# Fitting a nanobody to a helical surface of a CRAL-TRIO domain

A surface that mixes exposed hydrocarbon with positive charge poses two problems for a binder. Its aliphatic and aromatic side chains must be covered closely enough to exclude water, while its lysines and arginines must stay solvated or find polar partners. The site in this study was such a surface, formed mostly by helices of a CRAL-TRIO domain-containing protein from Euteleosteomorpha.

Target sequence: MSVLEPFLRVLSHGGYYGDGMNDIIVFSSCYLPANSLENYQYVMDNLFRYVVGTLELMVTENYVIVYLCAGGQKDKVPGIGWLRECYTTIDRRLRKNLKGFYVVHPTWYIKALITIIKPFISSKFSRKLQFVDSLQDLSHLIPTEHVQIPDCVRQYDQKLSR

Starting nanobody (VHH): QVQLQESGGGLVQPGGSLRLSCAASGSIPSNYVMGWYRQAPGKQREPVAISLSVTLGVYAEPVKGRFTISRDNAQNKVYLQMNSLKPEDTAVYYCWLLNVETLRESWGQGTQVTVSS

A model of the two together, with the target as the first chain:
């Protein structure tokens, strides 16, 4: 009966680094519901609560967020309202321990939006945002051996190396 | 609060041009950006172009080189010049405004663009 069960993999723990001092939290766009889903708004509202509540429980010390933008269909991009509520919650409740926010394979829209809003959001949050163009570049920032990279993201990344 | 009014849509043959216009009125934020989205029948509304400044815009890949976004800050207007139109550009085009301080969106009612022979 849980309408969320197919989508719980959107958020995962990618292991630790720095002697266990930094959690790696992974958000995977390609596991999001398609916007054609019946009851889409209801599912996304509950998914928001799951993501926020899980972040509050998963984070013990410092952490980084890896936002995997690619590998999904374009109908798997959350609306700006959903992303706004995530930002507001993280900035208000969870910012102190956030050490990095890596936006991997950003779309033109996500890149543009982040660039536009950066001067107007919390400077402590905005300094932690970083665009990452490849999985190889990501591996230079954090250890990725325990990050479960979705096949769709891996395939997308391989196309870019051509 | 903010009202957005589009104009300039219509029917055009492939290869033709249209210029969309949108005027913002009401309680206009001190810091905002404007842009254009479109929605084809049976598809999700998708971003087309965002005006970053009076002269600078960013574009979705299918429209790069064919569409140009521009702004008139004195009149709080945004324009979308659409050249070399294709049948796949057929959609309702929506004016969009983002308050960059609150991250809240405002939408116009849409204007139909139809590209058909």
């Amino acid at each position: 009966m849980s309408v969320l069960e197919p989508f719980l993999r959107v958020l995962s723990h990618g292991g630790y680094y720095g002697d266990g001092m930094n959690d790696i939290i992974v958000f995977s766009s390609c596991y999001l519901p398609a916007n054609s889903l019946e009851n889409y708004q209801y599912v996304m509202d509950n998914l928001f609560r799951y993501v926020v509540g899980t972040l509050e429980l998963m984070v013990t010390e410092n952490y980084v967020i890896v936002y995997l933008c690619a590998g999904g269909q374009k109908d798997k991009v959350p609306g700006i309202g959903w992303l706004r509520e995530c930002y507001t919650t993280i900035d208000r409740r969870l910012r102190k321990n956030l050490k990095g926010f890596y936006v991997v394979h950003p779309t033109w829209y996500i890149k543009a939006l982040i660039t536009i809003i950066k001067p107007f959001i919390s400077s402590k949050f905005s300094r932690k945002l970083q665009f990452v163009d490849s999985l190889q570049d990501l591996s230079h920032l954090i250890p990725t051996e325990h990050v479960q990279i979705p096949d769709c993201v891996r395939q997308y990344d391989q196309k870019l190396s051509r | 609060q903010v009202q957005l009014q589009e104009s300039g849509g219509g029917l055009v043959q492939p290869g033709g041009s249209l210029r969309l216009s949108c005027a913002a009125s009401g309680s206009i934020p001190s810091n905002y950006v404007m842009g254009w989205y479109r929605q084809a029948p049976g598809k999700q509304r998708e971003p087309v172009a965002i005006s970053l400044s009076v002269t600078l815009g960013v574009y979705a890949e299918p429209v790069k080189g064919r569409f140009t976004i521009s702004r008139d800050n004195a009149q709080n207007k945004v324009y979308l010049q659409m050249n070399s139109l294709k049948p796949e550009d057929t959609a309702v085009y929506y004016c969009w405004l983002l308050n960059v301080e609150t991250l809240r969106e405002s939408w116009g009612q849409g204007t139909q663009v139809t590209v058909s022979s």

All structures and changes in binding came from computational prediction, and none was measured in the laboratory. Residues are numbered sequentially along each chain, without an antibody numbering scheme.

In the starting model, binder Pro47, Ile50, Val58 and Ala60 gathered around target Trp108. From the binder's framework, Tyr37 hydrogen-bonded to target Tyr109 and Glu46 formed a salt bridge with target Lys74. Among the binding loops, CDR1 met target Ile116 and Phe120, while CDR3 lay against target Ile80, Arg84, Ile117 and Phe120. This design was the first lead, and each mutant was built from and compared with the current lead.

## p.Glu105Asp

Binder Glu105, in CDR3, rested against target Ile80. As a result of its shortening to aspartate, predicted affinity was gained, and the mutant became the current lead. Asp105 kept the contact. Binder Val100 now reached target Ile116 and binder Glu101 reached target Phe120, although binder Leu98 eased away from Ile80. With the charge unchanged, the benefit probably came from a resettling of the loop.

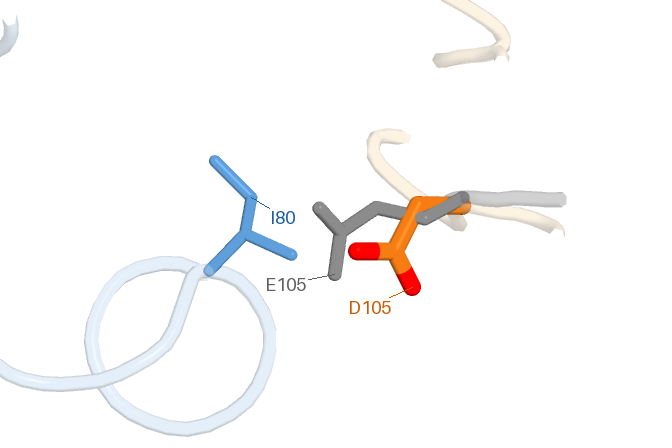
The p.Glu105Asp replacement beside target Ile80, with the old side chain gray, the new one orange and the target blue. Throughout, dashed lines are the polar contacts of just the one model drawn; the text goes by what most predictions agree on, which may be fewer bonds.

## p.Thr102Gln, p.Leu103Glu and p.Arg104Asp

Binder Leu103 lay against target Arg84, Tyr87 and Ile117 and made a backbone hydrogen bond to Arg84. Its neighbor Thr102 grazed that arginine, and Arg104 pressed against it despite their like charges. If all three were replaced, binding was likely to be far poorer, so the lead stood. No reliable pose emerged. Acids might seem suited to Arg84, but burying a carboxylate in place of leucine may have outweighed any attraction.

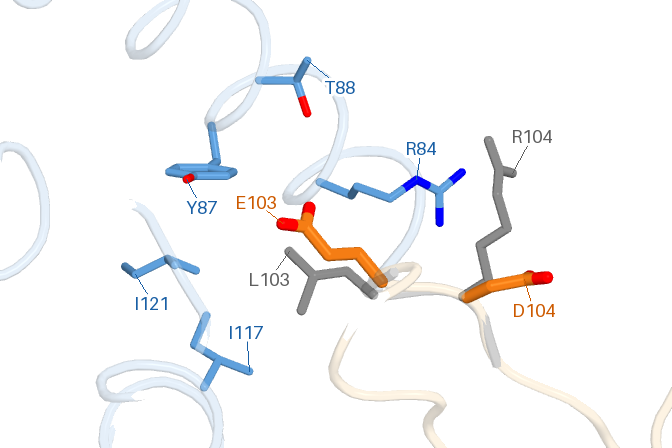
The p.Leu103Glu and p.Arg104Asp replacements, laid onto the earlier pose near target Arg84, Tyr87 and Ile117.

## p.Val58Ala and p.Arg104Glu

This mutant trimmed binder Val58, which touched target Trp108 from CDR2, and reversed the charge of binder Arg104 beside target Arg84. Predicted binding held steady versus the current lead, which was retained. Ala58 still met Trp108, while Glu104 only brushed Arg84. No salt bridge formed, and lost packing may have offset the relief from repulsion.

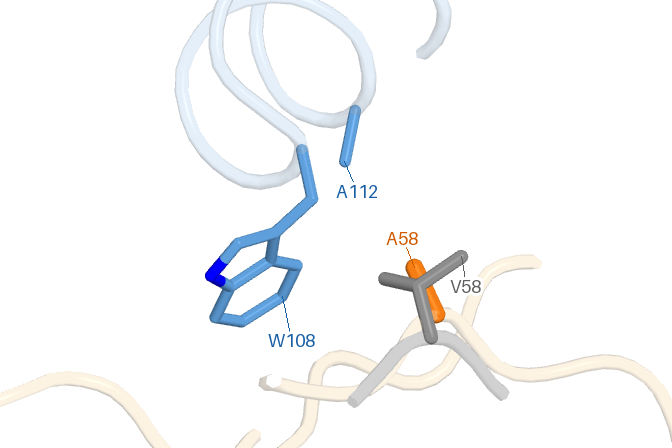
The p.Val58Ala replacement with target Trp108 and Ala112.

## p.Trp96Met

Binder Trp96, at the base of CDR3, made only glancing contact with target Tyr109 and Leu113. With methionine in its place, the binder's hold was predicted to loosen greatly, and tryptophan stayed. Met96 met target Ile80 and binder Asp105 gained a salt bridge to target Arg84, but the contacts of binder Val100 with target Ile116 and binder Glu101 with target Phe120 disappeared. The bulky indole may have served mainly to support the loop.

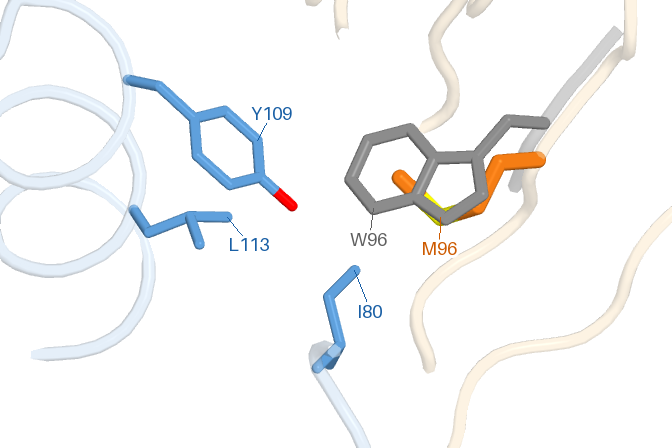
The p.Trp96Met replacement with target Ile80, Tyr109 and Leu113.

## p.Ile50Leu

Binder Ile50, in CDR2, sat against the rings of target Trp108 and Tyr109. As a result of the change to leucine, predicted affinity was lost, and the lead was kept. Leu50 touched the same two residues, so the contacts did not explain the loss. The more constrained, β-branched isoleucine perhaps fitted the rings more closely.

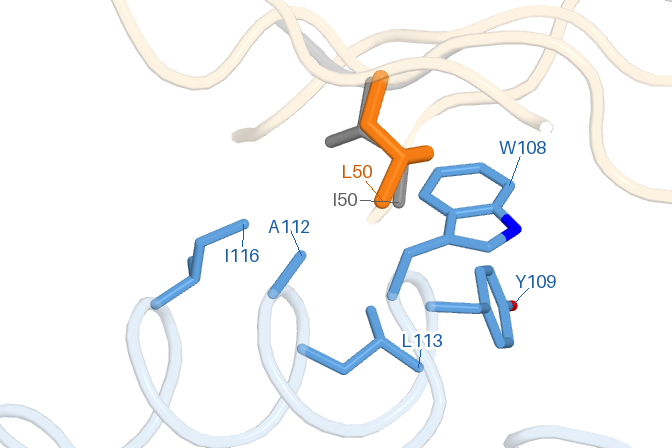
The p.Ile50Leu replacement with target Trp108, Tyr109 and Ala112.

## p.Trp96Ile and p.Leu103Met

Binder Trp96 skimmed target Tyr109 and Leu113, while binder Leu103 occupied the patch formed by target Arg84, Tyr87 and Ile117. If both were replaced, binding was expected to be much poorer, and the pair was dropped. The nanobody docked differently, with Ile96 on target Trp108 and Met103 among target Lys74, Val77, Tyr109 and Leu113. Hydrophobic character alone was apparently not enough to preserve the arrangement.

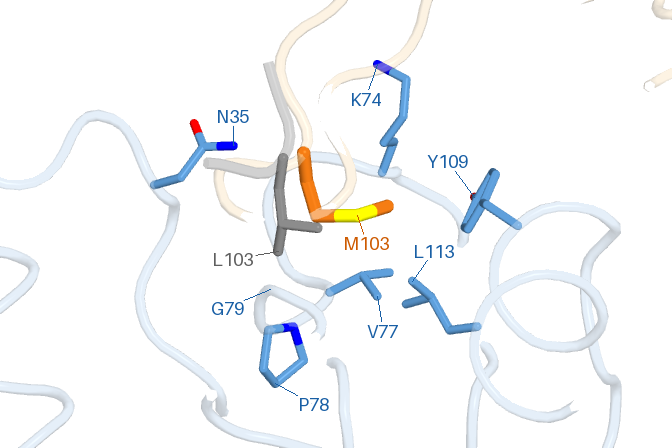
The p.Leu103Met replacement near target Lys74, Val77, Tyr109 and Leu113, with the old binder laid onto the new pose.

## p.Tyr59Val, p.Trp96Phe and p.Arg104Gly

Binder Tyr59 lightly touched target Trp108, as binder Trp96 did target Tyr109 and Leu113, and binder Arg104 leaned on target Arg84. With all three made smaller, computed binding deteriorated sharply versus the current lead, which remained. The mutant could not be placed with confidence. Loss of aromatic support and the flexibility of glycine could both have contributed.

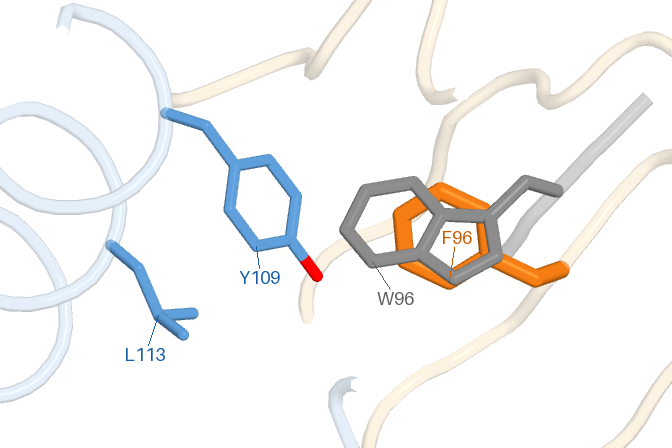
The p.Trp96Phe replacement with target Tyr109 and Leu113.

## p.Val33Ser and p.Val58Phe

Binder Val33, in CDR1, contacted target Ile116, and binder Val58 contacted target Trp108. Provided both replacements were present, the binder's hold was predicted to tighten, and this mutant became the current lead. Phe58 spanned target Trp108, Ala112 and Thr115. Ser33 only grazed Ile116, binder Leu52 and Val100 lost their contacts with it, and binder Glu101 left target Phe120. The ring's wider coverage of the helix plausibly outweighed these losses, although neither replacement was tested alone.

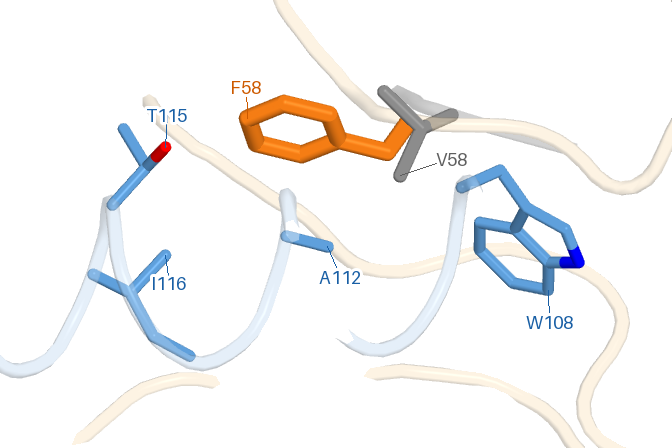
The p.Val58Phe replacement with target Trp108, Ala112 and Thr115.

## p.Asn31Leu, p.Phe58Trp and p.Thr102Trp

Binder Asn31 rested on target Phe120, binder Phe58 covered target Trp108, Ala112 and Thr115, and binder Thr102 lay at the edge of target Arg84. As a result of these replacements, much predicted affinity was lost, and none was kept. The model gave no dependable pose. The added bulk may have crowded the interface, but no single position could be blamed.

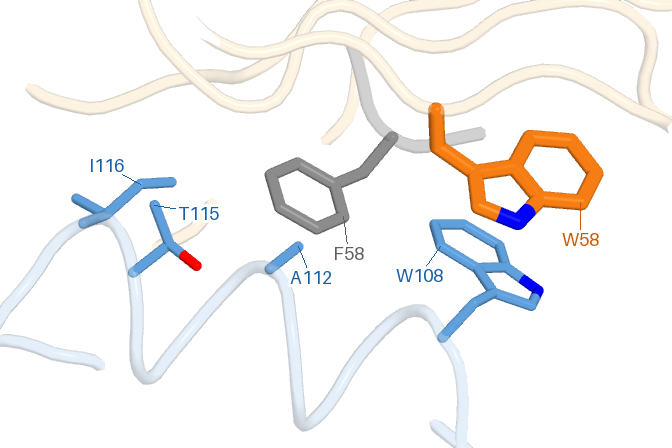
The p.Phe58Trp replacement with target Trp108, Ala112 and Thr115.

## p.Val100Ala, p.Leu103Ile and p.Arg104Tyr

In the binder's CDR3, Val100 touched target Phe120, Leu103 met target Arg84, Tyr87 and Ile117, and Arg104 held its charge near Arg84. If all three were replaced, binding was likely to be better by the model's estimate, and the mutant became the current lead. Ala100 and Ile103 preserved their predecessors' contacts, and Tyr104 lay against Arg84. Binder Phe58 also reached target Lys111, and binder Glu101 regained Phe120. A neutral ring beside the cation, or β-branching that steadied the loop, could have explained the gain.

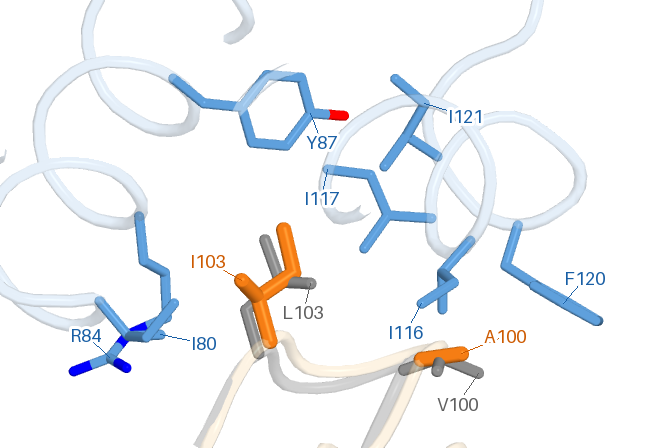
The p.Leu103Ile and p.Val100Ala replacements with target Arg84, Tyr87, Ile117 and Phe120.

## p.Phe58Leu and p.Tyr104Phe

This mutant removed the ring of binder Phe58, which covered target Trp108, Lys111, Ala112 and Thr115, and the hydroxyl of binder Tyr104, which adjoined target Arg84. Modelled binding deteriorated greatly versus the current lead, and both replacements were discarded. Leu58 reached only Trp108, and Phe104 made no consistent target contact. Thinner packing at either position could have been responsible.

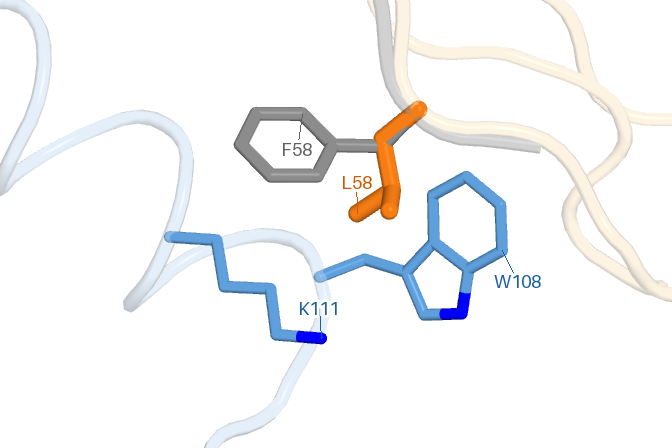
The p.Phe58Leu replacement near target Trp108 and Lys111, with the old binder laid onto the new pose.

## p.Ile103Leu and p.Tyr104Glu

Binder Ile103 and Tyr104 both bore on target Arg84, and Ile103 also met target Tyr87 and Ile117. With leucine and glutamate present, the binder's hold was expected to loosen severely, so the lead stood. Leu103 kept the same partners, but Glu104 scarcely reached Arg84, and binder Gln44 lost contact with target Ser36. Glutamate again formed no salt bridge. Because this pair of residues had been tolerated in an earlier background, the size of the loss was not readily explained.

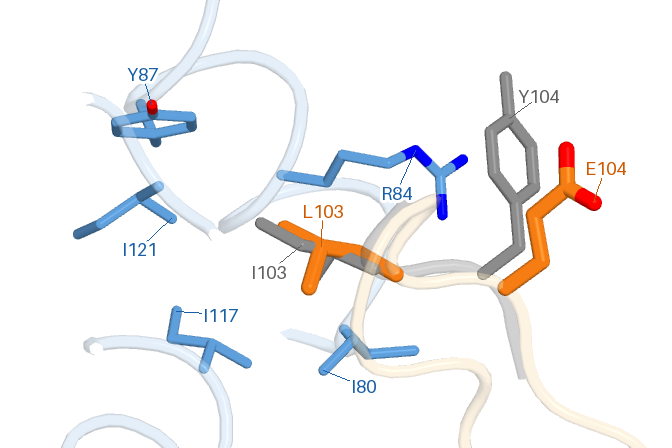
The p.Ile103Leu and p.Tyr104Glu replacements with target Arg84, Tyr87 and Ile117.

## p.Asn31His, p.Ser33Trp and p.Leu98Ile

In the current lead, binder Asn31 sat on target Phe120 and binder Ser33 on target Ile116, while binder Leu98 skimmed target Ile80, Leu113, Ile116 and Ile117. As a result of replacing all three, predicted affinity fell steeply, and the mutant was set aside. In its altered pose, Trp33 covered target Tyr109, Ala112, Leu113 and Ile116, Ile98 met Ile116, and His31 had no stable partner. The large indole may have won its contacts by displacing the rest of the binder.

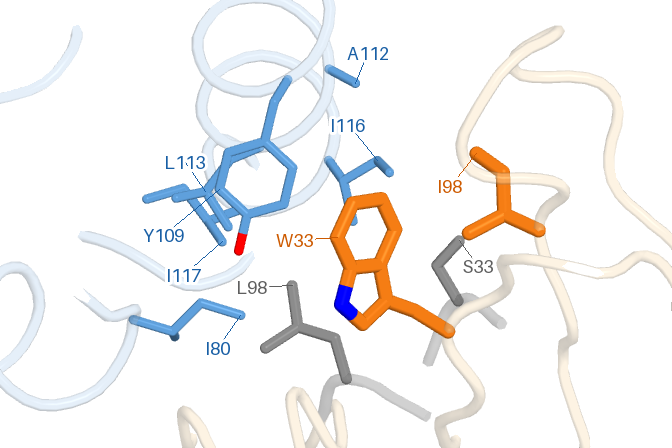
The p.Ser33Trp and p.Leu98Ile replacements with target Tyr109, Ala112, Leu113 and Ile116.

## p.Ala100Val and p.Tyr104Arg

Binder Ala100, on target Phe120, and binder Tyr104, on target Arg84, were returned to their starting residues. If both reversions were made, binding was predicted to be comparable, and the lead was unchanged. Val100 met Phe120 and Arg104 again approached Arg84, while binder Glu101 lost Phe120 and binder Ile103 lost target Ile117. Of the three CDR3 replacements adopted together, only Ile103 remained, which suggested that it had supplied most of their gain and that relief of charge repulsion mattered little.

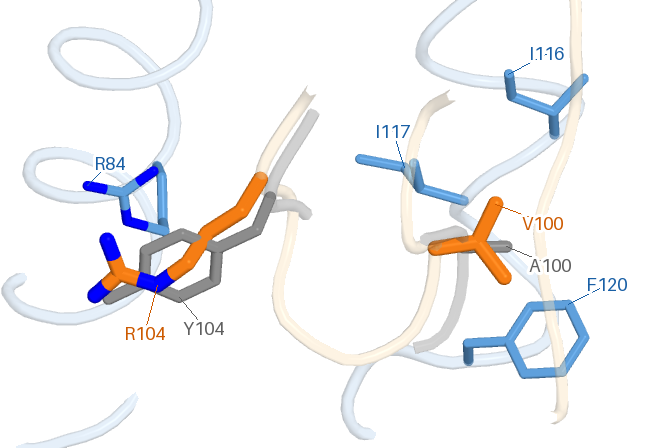
The p.Ala100Val and p.Tyr104Arg replacements with target Arg84 and Phe120.

## p.Asn31Trp, p.Phe58Ile and p.Tyr104Gln

Binder Asn31 touched target Phe120, binder Phe58 lay along the target helix from Trp108 to Thr115, and binder Tyr104 met target Arg84. With these replaced, predicted binding deteriorated heavily versus the current lead, which was kept. No trustworthy pose was found. Loss of the ring at position 58 was one plausible cause, and extra bulk at position 31 another.

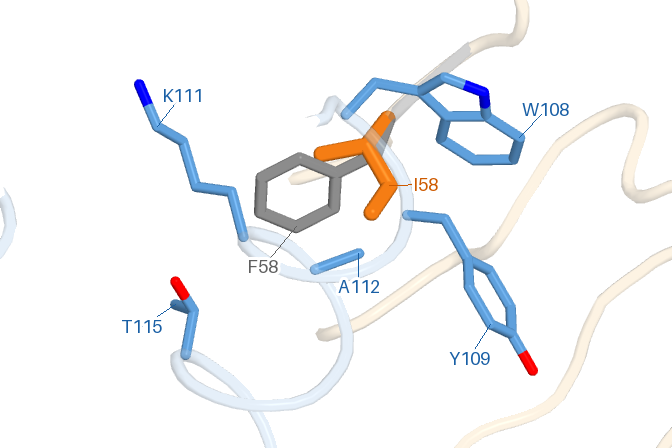
The p.Phe58Ile replacement, laid onto the earlier pose near target Trp108, Lys111, Ala112 and Thr115.

## p.Leu98Ile, p.Thr102Gln and p.Asp105Gly

Binder Leu98 loosely faced target Ile80, Leu113, Ile116 and Ile117, binder Thr102 grazed target Arg84, and binder Asp105 rested on Ile80. Once all three replacements were present, the binder's hold was predicted to loosen greatly, and none was carried forward. The pose was uncertain, so contacts offered no explanation. New branching at 98 and a flexible glycine at 105 may have disturbed the shape of CDR3.

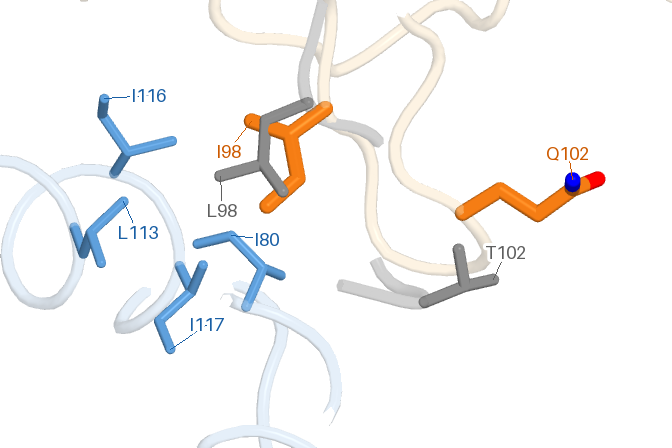
The p.Leu98Ile and p.Thr102Gln replacements, laid onto the earlier pose near target Ile80, Leu113, Ile116 and Ile117.

## p.Tyr59Phe, p.Leu98Met and p.Tyr104Phe

Hydroxyls were removed from binder Tyr59, at the edge of target Trp108, and binder Tyr104, against target Arg84. Binder Leu98, lightly touching the aliphatic patch around target Leu113, became methionine. As a result, predicted affinity dropped sharply, and the lead stayed. Conservative as the replacements looked, the model settled on no clear pose. Both mutants bearing Phe104 fared badly, hinting at a role for the tyrosine hydroxyl, but neither isolated it.

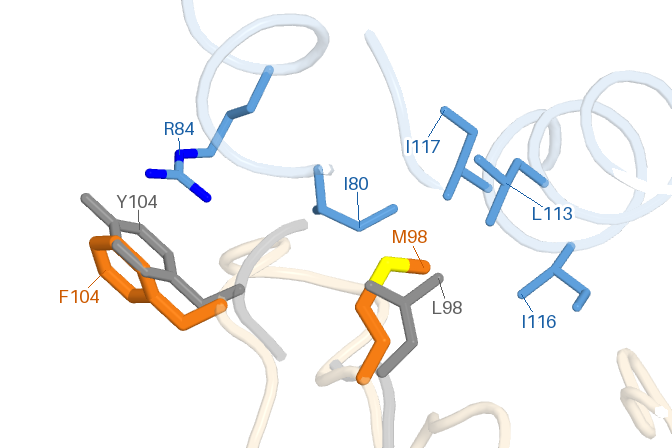
The p.Leu98Met and p.Tyr104Phe replacements, laid onto the earlier pose near target Ile80, Arg84 and Leu113.

## The resulting design

The best design carried p.Val33Ser, p.Val58Phe, p.Val100Ala, p.Leu103Ile, p.Arg104Tyr and p.Glu105Asp. Its interface was modelled with confidence, and its predicted binding was far better than that of the starting nanobody.

Final sequence: QVQLQESGGGLVQPGGSLRLSCAASGSIPSNYSMGWYRQAPGKQREPVAISLSVTLGFYAEPVKGRFTISRDNAQNKVYLQMNSLKPEDTAVYYCWLLNAETIYDSWGQGTQVTVSS

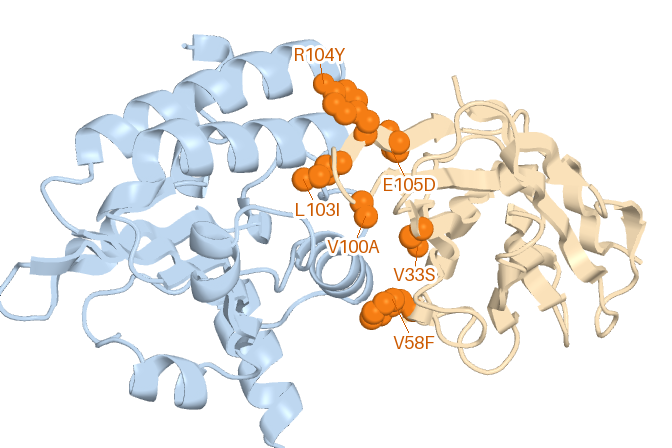
The whole final complex, with the target pale blue, the binder pale orange and the side chains that differ from the start as orange spheres.

## What the predictions favored

The predictions favored close hydrophobic coverage of the target helix bearing Trp108 and Tyr109. Isoleucine suited binder position 50 better than leucine, and phenylalanine at 58 gave the widest coverage seen there, although its effect was never isolated. Binder Tyr37, Glu46 and Pro47 supplied a hydrogen bond, a salt bridge and further packing, and were never varied.

In the binder's CDR3, the predictions favored tryptophan at 96, aspartate over glutamate at 105 and, by inference, isoleucine at 103, with its backbone bonded to target Arg84. Binder position 104 accepted tyrosine or arginine, and 100 accepted alanine or valine. The modest side chains of binder Asn31 and Ser33 sufficed beside target Phe120 and Ile116.

Acids at binder positions 103 and 104 brought no predicted benefit, despite the nearby arginine. Every mutant that replaced binder Trp96 fared far worse, as did those that altered Asn31, Tyr59, Leu98 or Thr102 or gave up Phe58, though these latter changes always came with others. Several of these residues had scarcely touched the target, so light contact was a poor guide to which could safely be replaced.